The target was ThiS from Actinomycetes, a small sulfur carrier protein in thiamine biosynthesis. The site lay across several of its strands and their adjoining loops.

Target sequence: MSVLVNGERVELDTGASVRDLLGTLGYPDRGIAVAVDGVVVPKGRWDRLIEDASAIEIVTAVQGG

The starting design was an 80-residue minibinder: SNNNNEEETIAIEQLAVFGQMAARSIKKKGLKKKKDIKKEVKKLFKKFVKKNKIEPGSKLLKIPLDELVSYVKDILKRMQ

On the target, A33, A35, V40, V59 and A61 formed a nonpolar patch, bordered by the polar side chains of N6 and E57 and the loop backbone from D37 to V40. The binder's first helix set E13, A16 and V17 against the patch and brought Q20, M21 and R24 up to target E57. From its second helix, K51 and N52 hydrogen bonded to that loop backbone.

All structures and outcomes here were computed predictions, with nothing measured at the bench. Each round made changes to the current lead, the best binder up to that point, which at first was the starting design.

## Round 1: Positions 14 and 20

With Q14L and Q20R, computed binding went down. Both positions lay on the binder's first helix, where L14 made firmer contact with target V40 than the glutamine had. R20 still touched target V59 but lacked the hydrogen bonds to N6 and E57. Glutamine's amide can both donate and accept, whereas arginine's side chain only donates, so it may have matched this polar pair less well.

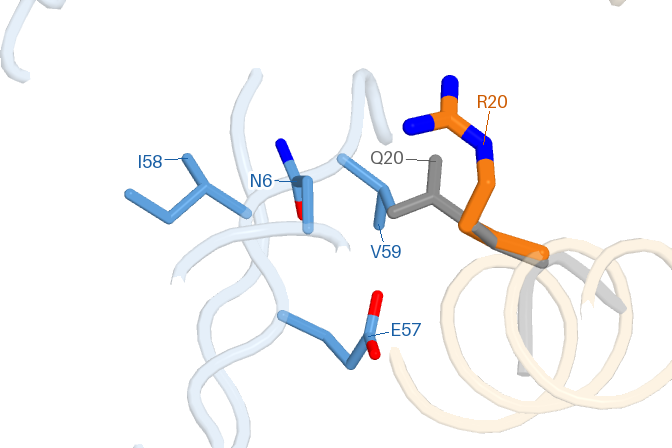
Q20R beside target N6, E57 and V59, with the old side chain gray, the new one orange and target residues blue. The close-ups each come from a single predicted structure, whose polar contacts are dashed; some don't hold up in repeat predictions, and the text doesn't count them.

## Round 2: Positions 14 and 20

Q14K with Q20N also sent computed binding down. Binder K14 leaned on target V40, while N20 kept the contact with target V59 and lost the hydrogen bonds. Asparagine has the same amide on a chain one carbon shorter, which suggested that reach mattered too.

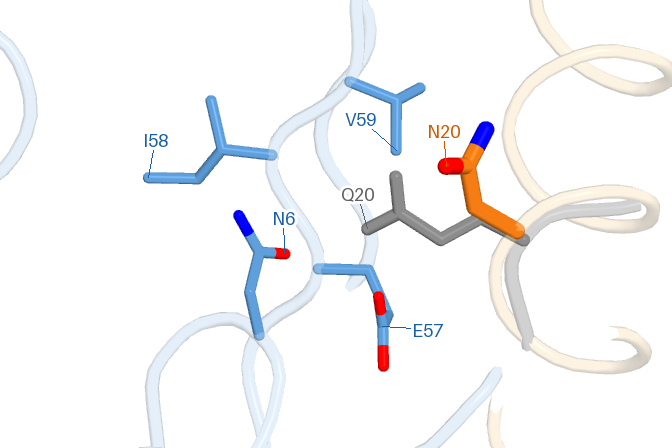
Q20N with target N6, E57 and V59.

## Round 3: Positions 17, 20, 48 and 52

V17F, Q20T, F48H and N52L drove computed binding far down. The binder could not be placed reliably, leaving no new contacts to read. Phenylalanine may have been too bulky where valine had met target A33, A35 and V40, and leucine's side chain could not replace the hydrogen bonds of binder N52.

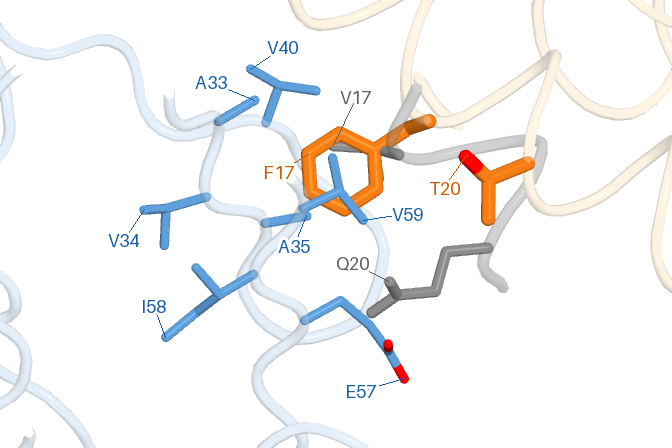
V17F and Q20T with target A33, A35, V40, E57 and V59.

## Round 4: Positions 9, 16, 17 and 52

After T9V, A16S, V17D and N52H, computed binding fell sharply, and the docking was uncertain. Binder T9 had made no lasting contact, but A16 and V17 had covered the nonpolar patch. The cost of burying a charged aspartate there was a plausible cause, though it was not tested alone.

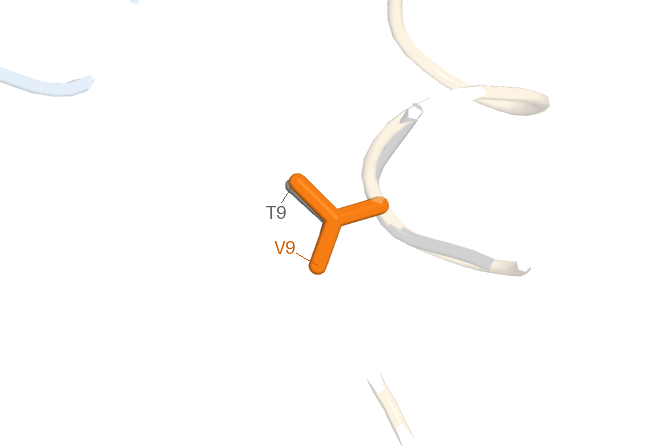
T9V, with the variant laid onto the earlier design's pose and no target residue near enough to draw.

## Round 5: Positions 13, 20, 24 and 48

Combining E13I, Q20M, R24N and F48Y took computed binding a long way down. No dependable arrangement emerged. In the current lead, R24 formed a salt bridge with target E57 and a hydrogen bond to the backbone of target N6. Replacing it along with binder Q20 probably left that polar edge without good partners.

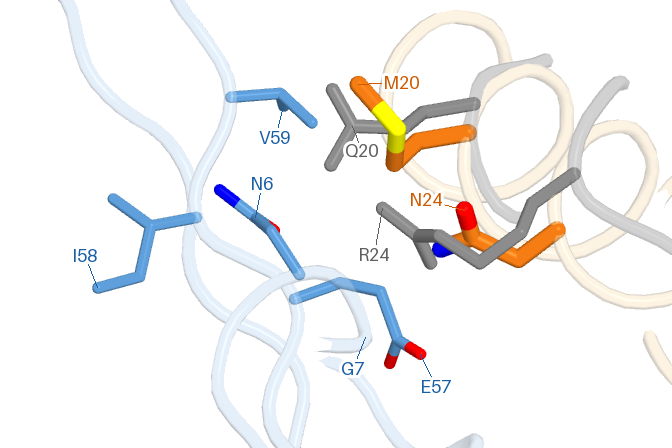
Q20M and R24N with target N6, G7, E57 and V59.

## Round 6: Positions 16, 21, 24 and 52

A16E, M21S, R24H and N52M produced a large drop in computed binding. The binder docked differently, with E16 touching target A61 but no longer V59, and the other three new residues out of regular contact. A charge beside the nonpolar patch and the removal of polar links on both helices could each have contributed.

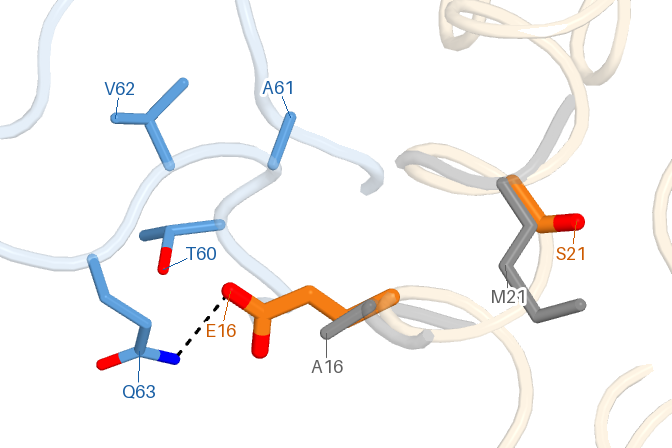
A16E and M21S with target T60, A61, V62 and Q63, the old binder laid onto the new pose.

## Round 7: Positions 24 and 52

With R24Y and N52R, computed binding went down steeply. The binder again sat differently, and neither new side chain held the target. Tyrosine lacked the charge to pair with target E57, and arginine may have been too long to reproduce asparagine's bonds to the backbone of target G38 and V40.

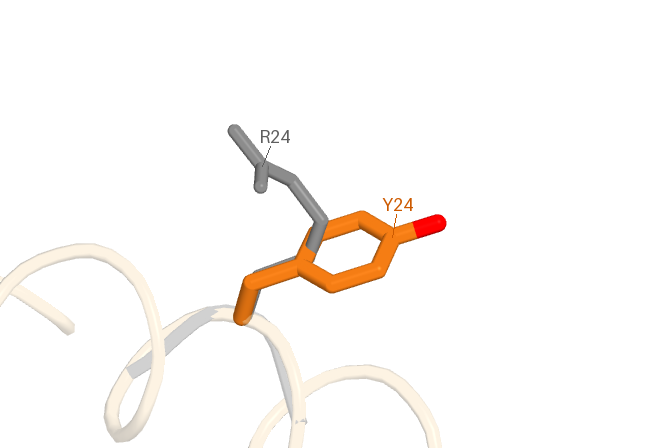
R24Y, with the old binder laid onto the new pose and no target residue close enough to show.

## Round 8: Positions 20, 21, 24 and 52

Q20E, M21E, R24H and N52Y brought computed binding far down, with no trustworthy placement of the binder. Positions 20, 21 and 24 had all touched target E57. Adding two acids there while removing the arginine would be expected to turn attraction into repulsion.

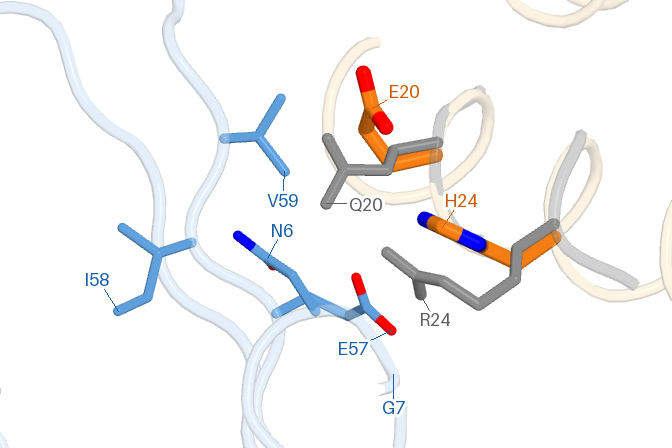
Q20E and R24H with target N6, G7, E57 and V59, the variant laid onto the earlier design's pose.

## Round 9: Positions 13 and 52

E13D and N52V moved computed binding down. The binder adopted another pose, in which neither residue engaged the target. Aspartate offered less reach toward target A33, and valine had no side-chain amide for the backbone of target G38 and V40. Either loss might have unseated the binder.

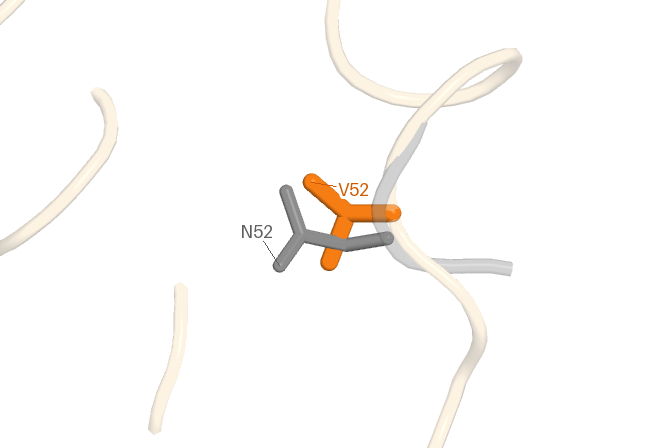
N52V, with the old binder laid onto the new pose and no target residue within drawing range.

## Round 10: Positions 13 and 20

On making E13S and Q20M, computed binding dropped a long way. Serine still met target A33 and methionine still met target V59, but the glutamine's hydrogen bonds were gone. Binder R24, though unchanged, also lost its bond to the backbone of target N6 and its contact with G7. Binder Q20 may therefore have helped position its neighbor one helical turn away.

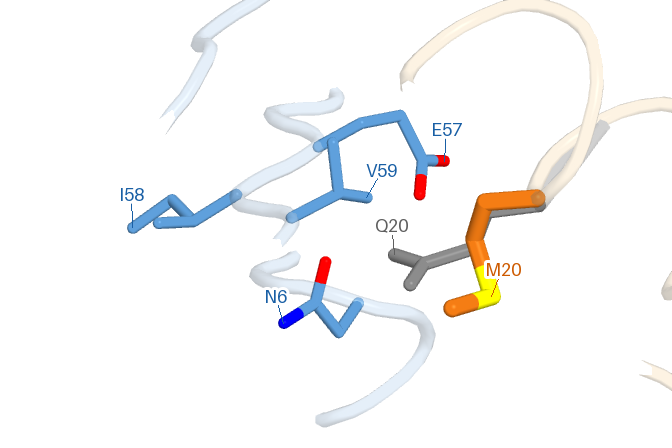
Q20M beside target N6, E57 and V59.

## Round 11: Positions 17 and 38

With V17I and K38R, computed binding went up. Isoleucine kept valine's contacts with target A33, A35 and V40 and extended to V34, E57 and V59. Binder R38, on the second helix, stayed out of the interface as the lysine had. Fuller coverage of the strands by one extra carbon was the likelier explanation, although the changes were not separated here. Both were carried forward in the current lead.

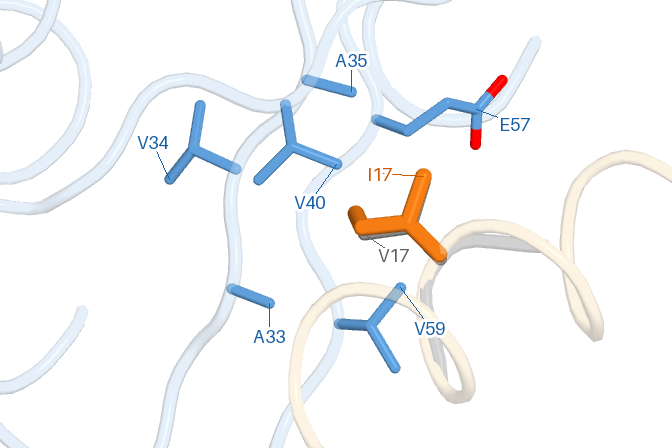
V17I among target A33, V34, A35, V40, E57 and V59.

## Round 12: Positions 20 and 48

Q20F and F48M pulled computed binding far down from the new lead. The ring at binder position 20 rested against target N6 and V59 but could not supply the amide's hydrogen bonds. Binder M48 lost the phenylalanine's contact with target V40, and a closer approach to that valine by binder Q14 apparently did not compensate.

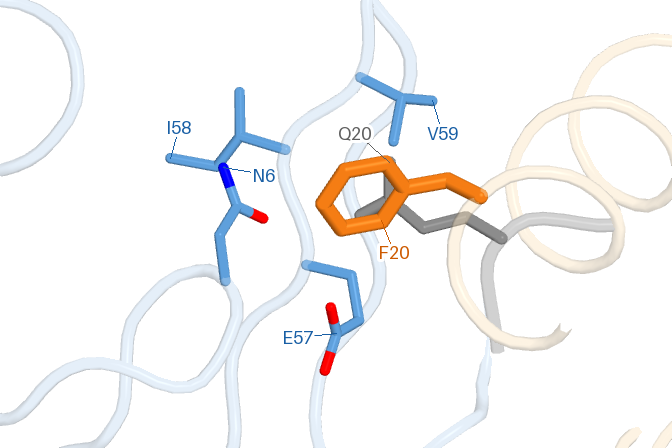
Q20F with target N6, E57 and V59.

## Round 13: Positions 9, 14, 17 and 21

After T9I, Q14Y, I17V and M21R, computed binding went down. There were new contacts: R21 formed a salt bridge with target E57 and bonded to the G38 backbone, Y14 met target V40 and P42, and binder E13 bonded to the backbone of target K43. However, V17 covered less of the strands, binder A16 left target V59, and binder Q20 lost its hydrogen bonds. The gains seemed not to repay these losses at the center.

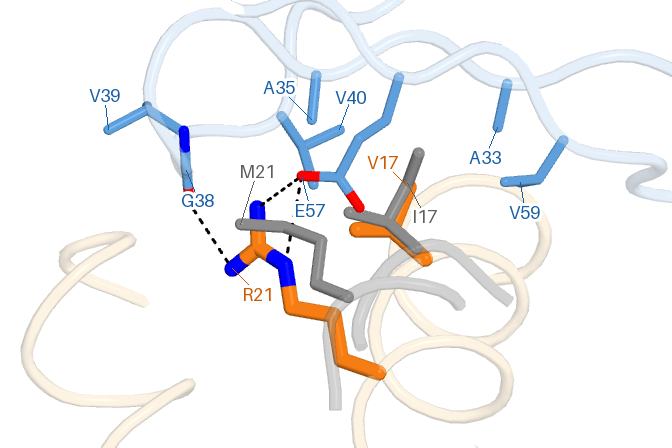
I17V and M21R with target A33, A35, G38, V40 and E57.

## Round 14: Positions 13, 20, 21 and 24

E13W, Q20L, M21F and R24G left computed binding about level, and the current lead was kept. In a shifted pose, W13 spread over target A33, V40 and A61, F21 lay against target D37, G38 and E57, and L20 touched target N6 and E57. The polar bonds of binder Q20 and R24 vanished, and I17 lost target V34 and V40. Broader aromatic contact may have offset this, suggesting a second way to cover the site.

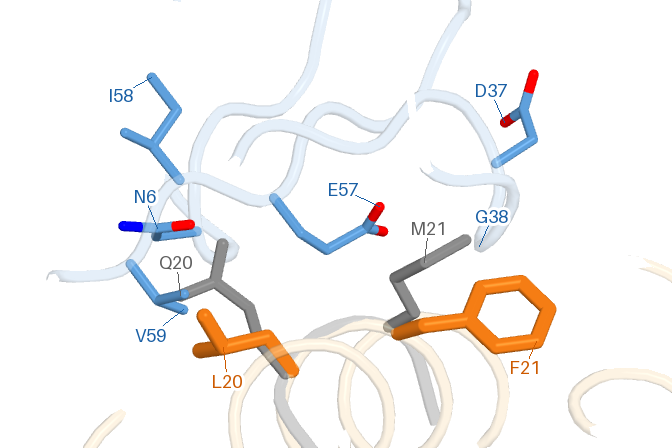
Q20L and M21F with target N6, D37, G38 and E57, the old binder laid onto the new pose.

## Round 15: Positions 4, 17, 20 and 21

N4L, I17V, Q20L and M21I sent computed binding sharply down. Binder L4 stayed clear of the target, V17 returned to its smaller footprint, and I21 only grazed target G38 and E57. L20 touched target E57 and V59 without hydrogen bonding. Unlike in round 14, leucine came with no new aromatic residues, which may explain the difference.

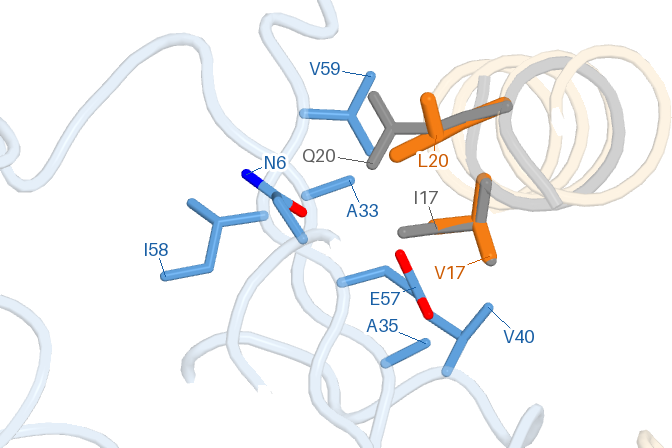
I17V and Q20L with target N6, A33, A35, V40, E57 and V59.

## Round 16: Positions 4, 9, 14 and 55

N4F, T9I, Q14H and E55K moved computed binding up, and all four entered the current lead. Only H14 made consistent contact, settling against target V40 while binder F48 drew back from it. The contacts did not fully explain the gain, since other residues at position 14 had reached that valine in designs that fared worse.

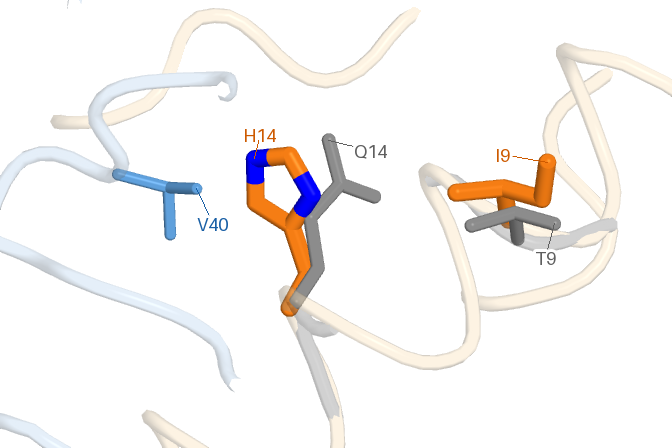
Q14H and T9I, shown with target V40.

## Round 17: Positions 13, 16, 21 and 48

With E13D, A16T, M21Y and F48V, computed binding went far down. Binder D13 added a contact with target V40 and T16 one with target A33, but Y21 and V48 were disengaged. Binder I17 lost target E57, and binder Q20 lost its hydrogen bonds. The larger, branched threonine may have nudged the helix out of position, though any of the four changes could have contributed.

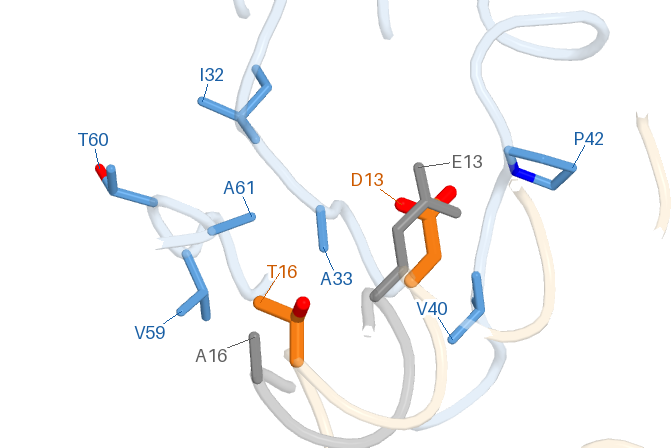
A16T and E13D with target A33, V40, V59 and A61.

## What the target wanted

The best design came from round 16 and carried N4F, T9I, Q14H, V17I, K38R and E55K. Its computed binding was above that of the start, and its interface was predicted with confidence.

Final sequence: SNNFNEEEIIAIEHLAIFGQMAARSIKKKGLKKKKDIRKEVKKLFKKFVKKNKIKPGSKLLKIPLDELVSYVKDILKRMQ

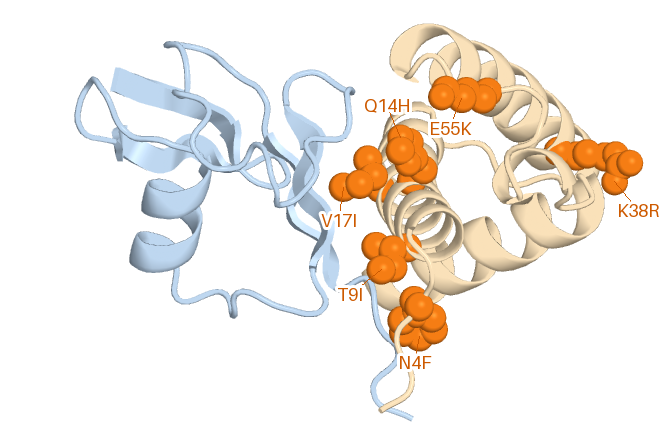
The final complex, with the target pale blue, the binder pale orange and side chains that differ from the start as orange spheres.

The predictions favored a helix fitted closely to the nonpolar strand surface, with a small alanine at binder position 16 against target V59 and A61, and isoleucine at 17 spanning the patch. Alongside them, binder E13 met target A33, H14 met target V40, and the flexible M21 lay against target G38 and E57.

At the edges, they favored polar side chains of suitable reach: glutamine at 20 for target N6 and E57, and arginine at 24 for the charge of E57 and the backbone of N6. On the second helix, K51, which was never varied, bonded to the backbone of target D37, and the amide of N52 to that of target G38 and V40.

The predictions disfavored designs with acids at binder positions 16, 17, 20 or 21, a return to valine at 17, or any tested replacement of N52, although these always came with other changes. They also disfavored giving up the hydrogen bonds of binder Q20, whether by replacing it or by disturbing its neighbors. The only design that did so and held level in computed binding had large aromatic residues at 13 and 21 and sat in a shifted pose.